Nanobody design against an HPt domain-containing protein from Lunatimonas

A methionine beside a leucine forms a nonpolar patch in the largely polar, helical site on this Lunatimonas HPt domain-containing protein. The binder is a nanobody that meets the site with CDR1 and CDR3. Nothing here is measured: every structure and outcome is a computed prediction.

Target sequence, possibly one domain of the protein: MESIGRHIDYDKVEEMVEGDEEFRTQLFQAIQVAIRELQDTYAKGIMLKDMDMIRQARHKIKPTLFLFGLETLNRTLSDGKRLMSAGGMDQDFSDHLRSFMGVINELQEELEKFV

Starting nanobody: QVQLVESGGGLVQAGGSLRLSCAVSGRTSGLRTSGWFRQAPGKEREFVAGINRSGSETYVADSAKGRFTISRDNAKNSVYLQMDSLKPEDTALYYCAAAYSSDWIGVDTDILYAYWGQGTQVTVSS

Predicted starting complex, target first:
């Protein structure tokens, strides 16, 4: 396995799979599904100014962030949380959404290598 | 990596037709949405049409409804824009784009698209 990833902590992945190639593939597929769901729900929440949708998306992805060491995505979501807590949903979130989608697209490209 | 290459642009008289093609290559299995955008001189880039992976759902901007049709041929890894009843106002650089997102509310939002072609020029003369 190539360890050139920008977002995934591959030491954590290998700790879980312990060399089982089929389980590794299943695990990367599960991450891919979770990230796609986050992408769709979080972006839609920002576009609709729906704080409940955003909070649910943030909450649902937390185990994935921790288990796979997704530090950049975690920081990006934390930045969004601070912006939303400070100024509510009546702000312009274009720059944040652009940053979030940049991270998501990079992560999706990284995941494509292993599924 | 993913690459998109547009073709089919050119000069056409008003009322005419053109068919644009977008060849998609690379690791494409996770891409869920393809779209066409255009940018006229001095204007912001704008959405033209989008299509899902299977081709079963399409969305066309109001400015192009009834005149433009988006389609795809997955065997050729290609996305097409059929442009009929062309007007001088359709003159623009046309870009193909692809996204991992399948959220139709954002289909017309350029920042959701991960990959972009270099564009093909369409010029409609009166």
């Amino acid at each position: 396995m190539e360890s050139i990833g920008r977002h995934i902590d591959y030491d954590k992945v290998e700790e879980m799979v312990e060399g089982d190639e089929e389980f590794r593939t299943q695990l990367f597929q599960a991450i891919q599904v979770a990230i796609r769901e986050l992408q769709d729900t979080y972006a839609k929440g920002i576009m609709l100014k729906d704080m409940d949708m955003i909070r649910q998306a943030r909450h649902k992805i937390k185990p994935t962030l921790f288990l796979f060491g997704l530090e950049t995505l975690n920081r990006t979501l934390s930045d969004g949380k601070r912006l939303m807590s400070a100024g509510g949903m009546d702000q312009d979130f274009s720059d944040h959404l652009r940053s979030f989608m940049g991270v998501i697209n990079e992560l999706q490209e990284e995941l494509e290598k292993f599924v | 990596q993913v690459q998109l290459v547009e073709s089919g642009g050119g000069l056409v008289q008003a009322g005419g037709s053109l068919r644009l093609s977008c060849a998609v290559s690379g690791r494409t299995s996770g891409l869920r949405t393809s779209g066409w955008f255009r940018q006229a001189p001095g204007k912001e880039r704008e959405f033209v049409a989008g299509i899902n992976r299977s081709g079963s759902e399409t969305y066309v901007a109001d400015s192009a409804k009834g005149r433009f049709t988006i389609s795809r041929d997955n065997a050729k890894n290609s996305v097409y824009l059929q442009m009929d009843s062309l007007k001088p106002e359709d003159t623009a650089l046309y870009y193909c784009a692809a996204a991992y997102s399948s959220d139709w509310i954002g289909v017309d939002t350029d920042i959701l698209y991960a990959y972009w072609g270099q564009g093909t020029q369409v010029t409609v003369s009166s």

Numbering runs sequentially along each chain rather than by an antibody scheme. All substitutions are in the binder, and each candidate is built on, and compared with, the best design so far.

Candidate 1. R32G removes a CDR1 arginine that lies against target R36, positive charge beside positive charge. The candidate ranks worse, and the model cannot place it reliably. Any relief from repulsion may be outweighed by lost side-chain contact and a floppier loop.

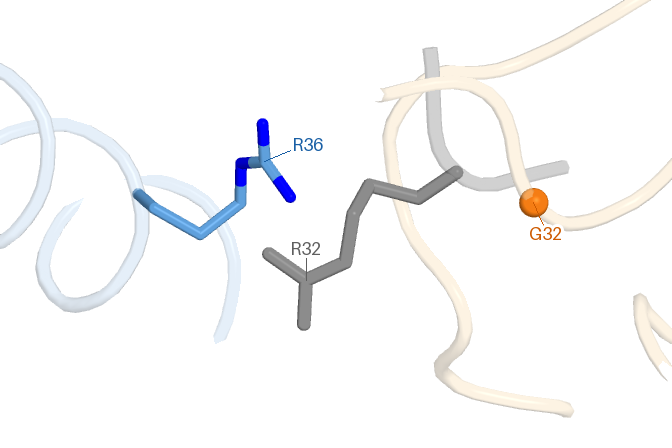
R32G near target R36, with the old side chain in gray, the new one in orange and target residues in blue. Here and below, any dashes link polar atoms that lie close in one sampled model; the description keeps to bonds found in a majority of the models.

Candidate 2. Y100T shrinks a CDR3 tyrosine that rests on target Q108 and E112. Predicted affinity is about unchanged, and the tyrosine stays. The threonine hydrogen-bonds to target Q39 and Q108, and through its backbone to R36, but binder S29 and G30 lose their bonds to E112. The gains and losses probably cancel.

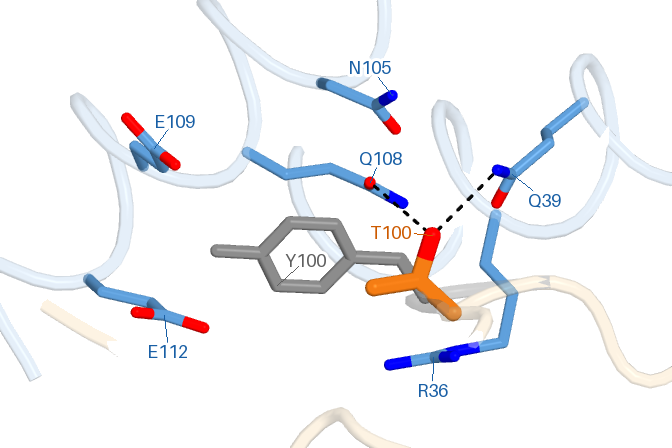
Y100T with target R36, Q39, Q108 and E112.

Candidate 3. G30K and S102N change a CDR1 glycine whose backbone hydrogen-bonds to target E112 and a CDR3 serine that bonds to target D40 through both backbone and side chain. By the model, this design is far less likely to bind. No dependable binding geometry emerges, and either substitution could be responsible.

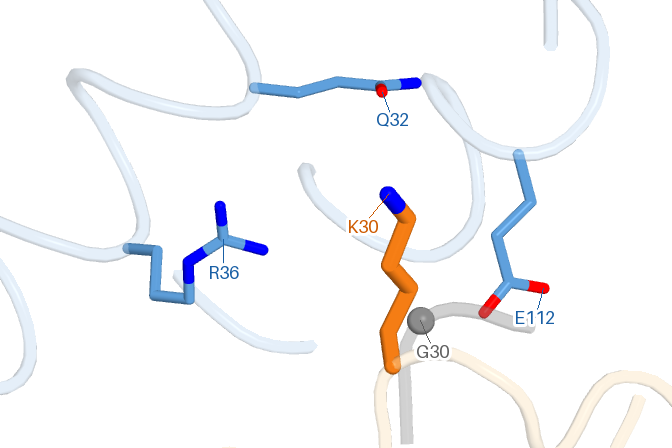
G30K with target Q32, R36 and E112.

Candidate 4. A114G takes away the CDR3 methyl group that touches target N105. The modelled interaction gets weaker, and the binder's position becomes uncertain. Even this small side chain may help fill the interface or steady the loop.

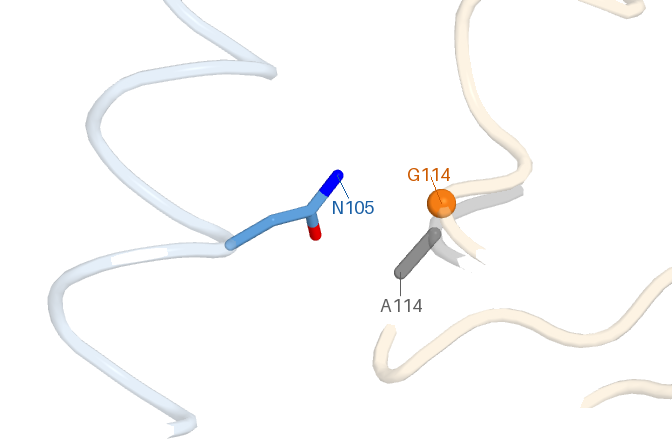
A114G beside target N105.

Candidate 5. G30T alone puts a branched side chain on the glycine that bonds to target E112. Predicted affinity decreases sharply, with no trustworthy arrangement of the complex. Both candidates that replace this glycine fare poorly, suggesting that the loop needs its small size or backbone freedom.

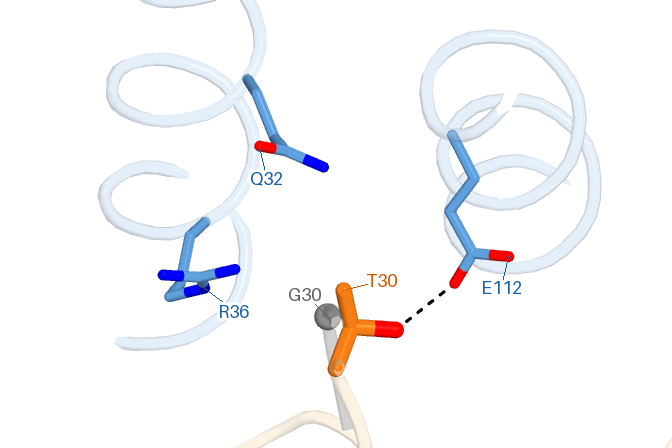
G30T with target Q32, R36 and E112.

Candidate 6. S101Y enlarges a CDR3 serine that touches target Q39 and hydrogen-bonds to D40. It is predicted to boost binding greatly and becomes the best design so far. The tyrosine lies across target Q39, D40 and A43. Covering this helix surface with a broad ring apparently outweighs losing both the serine's hydrogen bond and the contact of binder I105 with target M47.

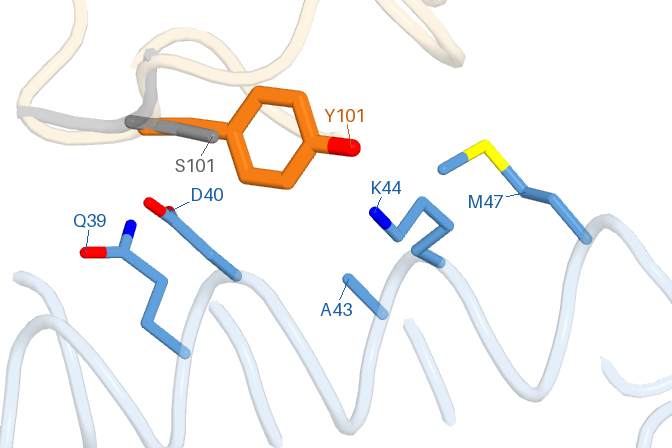
S101Y with target Q39, D40, A43, K44 and M47.

Candidate 7. D103E lengthens a CDR3 aspartate salt-bridged to target K44, while I105F replaces an isoleucine touching target K44 and L48. The pair ranks better, and both are carried forward. E103 keeps the salt bridge but approaches the like-charged target D40. F105 spans K44, M47 and L48, and binder T109 also meets M47. An aromatic ring plausibly suits this nonpolar patch, though neither substitution is tested alone.

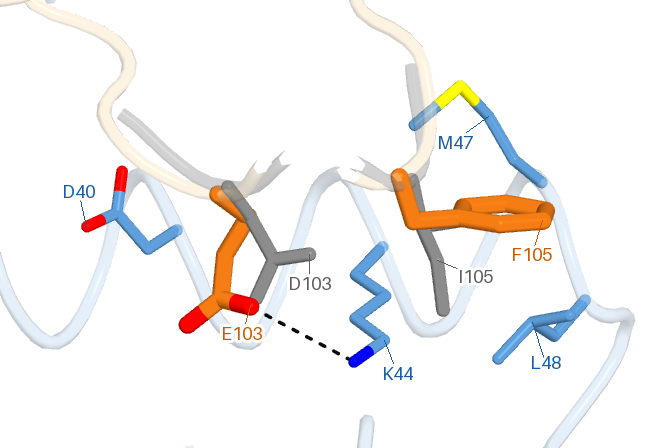
I105F and D103E with target D40, K44, M47 and L48.

Candidate 8. R27E reverses the charge of a CDR1 arginine lying along target E112 and K113. Predicted affinity decreases. The glutamate only grazes target E109, E112 and K113, probably because it is shorter and the nearby glutamates repel it.

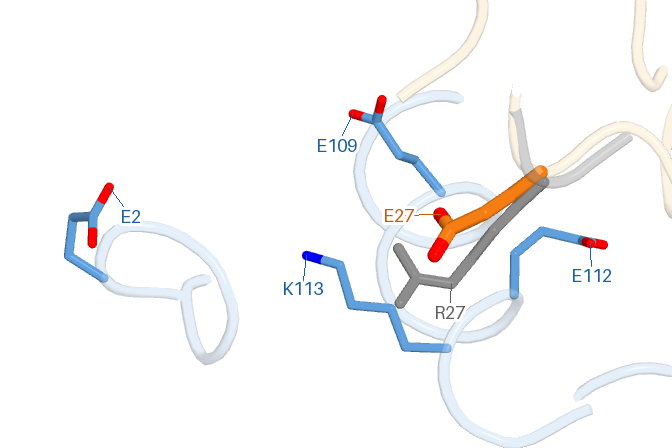
R27E with target E109, E112 and K113.

Candidate 9. Y101E swaps the ring covering target Q39, D40 and A43 for an acid. The modelled interaction gets much weaker. The glutamate makes only a backbone hydrogen bond to Q39, while binder Y100 loses its own bond to Q39 and E103 its salt bridge to target K44. Lost ring contact and added negative charge near D40 are the likely causes.

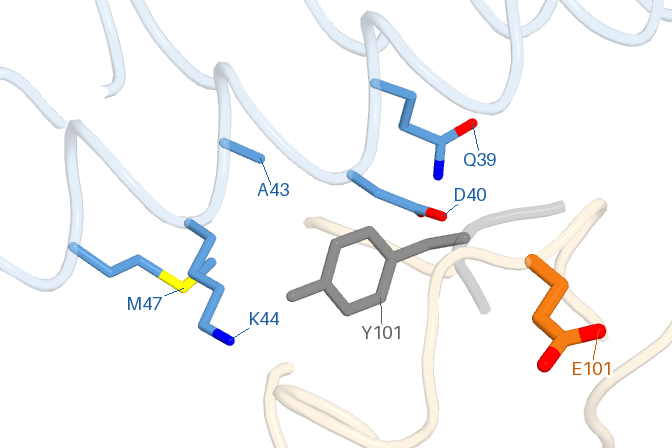
Y101E with target Q39, D40, A43 and K44.

Candidate 10. T28H alters a CDR1 threonine that just brushes target E112, and E103D shortens the glutamate bridging to target K44 near D40. The candidate ranks about level and is not carried forward. H28 remains peripheral. D103 holds the salt bridge and still touches D40, without the close approach of like charges, while binder Y115 loses contact with target E109.

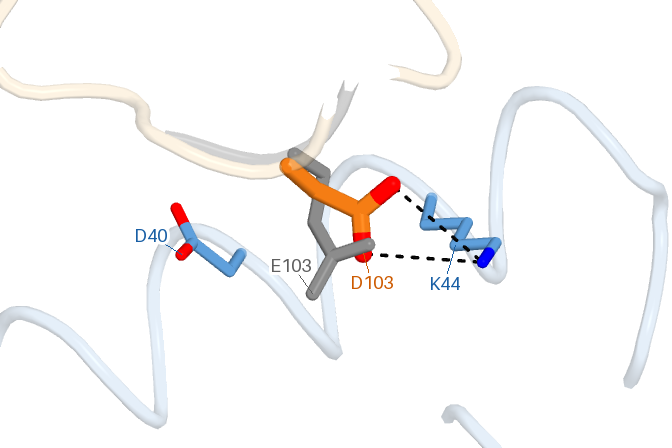
E103D with target D40 and K44.

Candidate 11. Y100R replaces a tyrosine now touching target N105 and Q108, its backbone bonded to Q39, and F105I removes the ring from target K44, M47 and L48. Together they are predicted to diminish binding severely, and the model settles on no reliable complex. Position 100 tolerates threonine and earlier designs carry I105, so the arginine is a suspect, but its effect is not isolated.

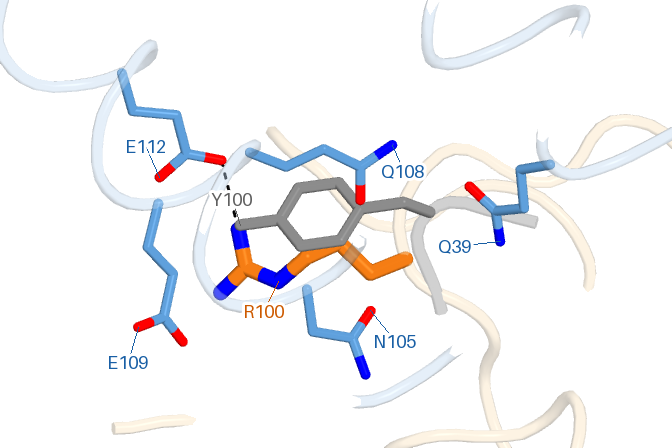
Y100R with target Q39, N105, Q108, E109 and E112.

Candidate 12. E103D again shortens the acid paired with target K44, this time with T109N at a CDR3 threonine touching target M47. Predicted affinity increases, making this the best design so far. D103 keeps the salt bridge and clears target D40, and N109 still touches M47. Less repulsion may help, but E103D brings no net gain alongside T28H, so the asparagine may contribute in a way the contacts do not explain.

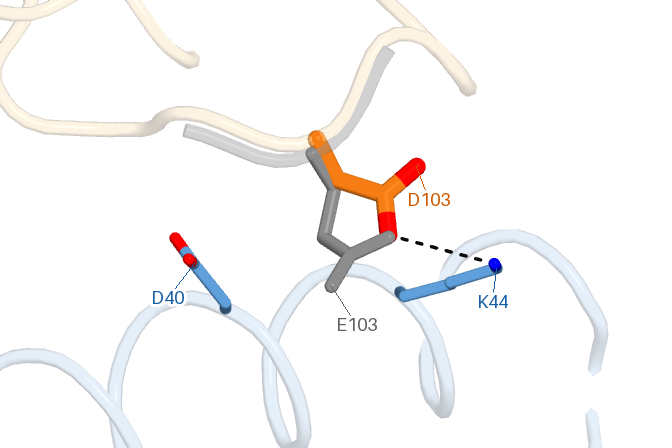
E103D beside target D40 and K44.

Candidate 13. Y101S restores the starting serine in place of the ring on target Q39, D40 and A43. The design ranks far worse. The serine regains its hydrogen bond to D40, but binder Y100 loses contact with target N105, and D103 now touches D40. This supports the inference that the ring's coverage is worth more than that bond.

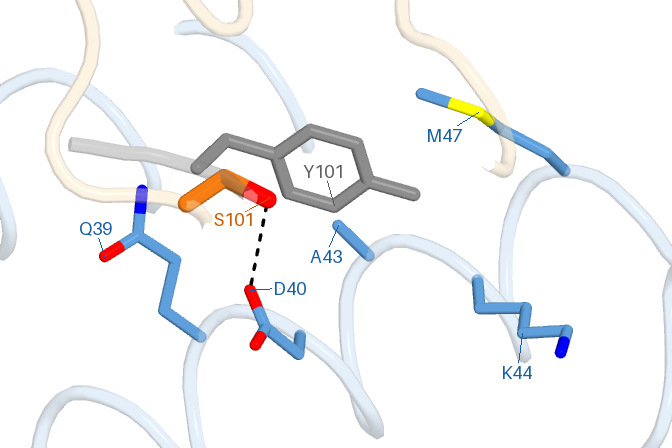
Y101S with target Q39, D40, A43 and K44.

Candidate 14. S102L replaces the serine bonded to target D40, and G106L enlarges a CDR3 glycine that scarcely reaches target M47. The model finds this candidate much less likely to bind. L102 makes no lasting contact. L106 meets target A43, K44 and M47, but binder Y101 loses A43, and N109 and L112 lose M47. Broken hydrogen bonds, crowding or both could account for the result.

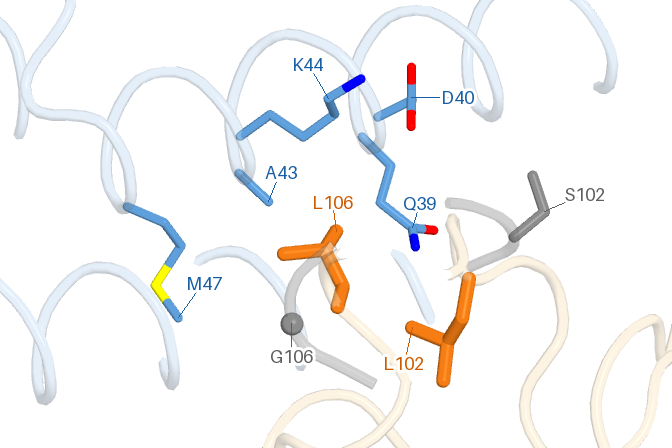
G106L and S102L with target D40, A43, K44 and M47.

Candidate 15. N109D puts a negative charge on the residue touching target M47. The modelled interaction weakens. The aspartate has no stable contact with the target, and binder I111 loses target M101. These nonpolar surroundings probably accept neutral threonine or asparagine more readily than a carboxylate, which prefers water.

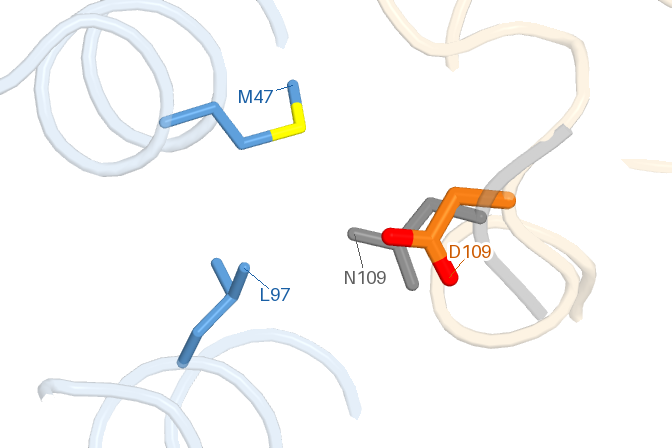
N109D with target M47 and L97.

Candidate 16. Y115E replaces a CDR3 tyrosine that rests on target E109 and hydrogen-bonds to it. Predicted affinity decreases steeply. The glutamate makes no sustained contact, and binder I111 again loses target M101. Trading a hydrogen-bond donor and its ring for a like charge is the likely cause.

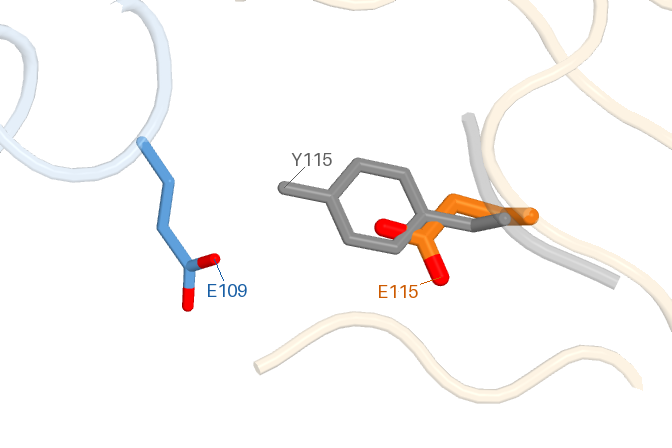
Y115E beside target E109.

Candidate 12 is the best design overall. It differs from the start by S101Y, I105F and T109N, ranks far better than the start, and has a confidently predicted interface.

Final nanobody: QVQLVESGGGLVQAGGSLRLSCAVSGRTSGLRTSGWFRQAPGKEREFVAGINRSGSETYVADSAKGRFTISRDNAKNSVYLQMDSLKPEDTALYYCAAAYYSDWFGVDNDILYAYWGQGTQVTVSS

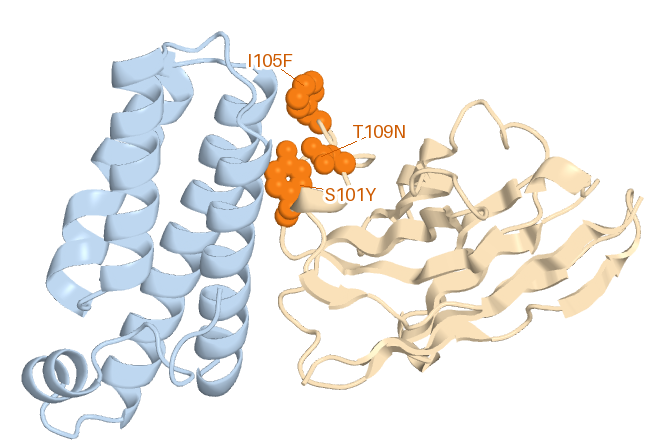
The whole final complex, with the target in pale blue, the binder in pale orange and side chains that differ from the start as orange spheres.

Against this target, the predictions favor a CDR3 that covers the helices with rings and nonpolar side chains, held by a few polar contacts. The clearest preference is for tyrosine at binder 101, over target Q39, D40 and A43. The favored design also has S102 bonded to D40, an acid at 103 paired with K44, and F105 on the M47 and L48 patch, though these are only tested in combinations. Binder I111 and L112, never varied, cover the surface around target L97, M101 and M47.

The model also prefers a neutral residue at binder 109, alanine over glycine at 114, and tyrosine at 115 facing target E109. Position 100 accepts tyrosine or threonine. In CDR1, it favors keeping R27 and G30 by target E112, and R32 despite the neighboring target R36. The predictions argue against acids at binder 27, 101, 109 and 115, a side chain at 30, glycine at 32 or 114, and paired leucines at 102 and 106.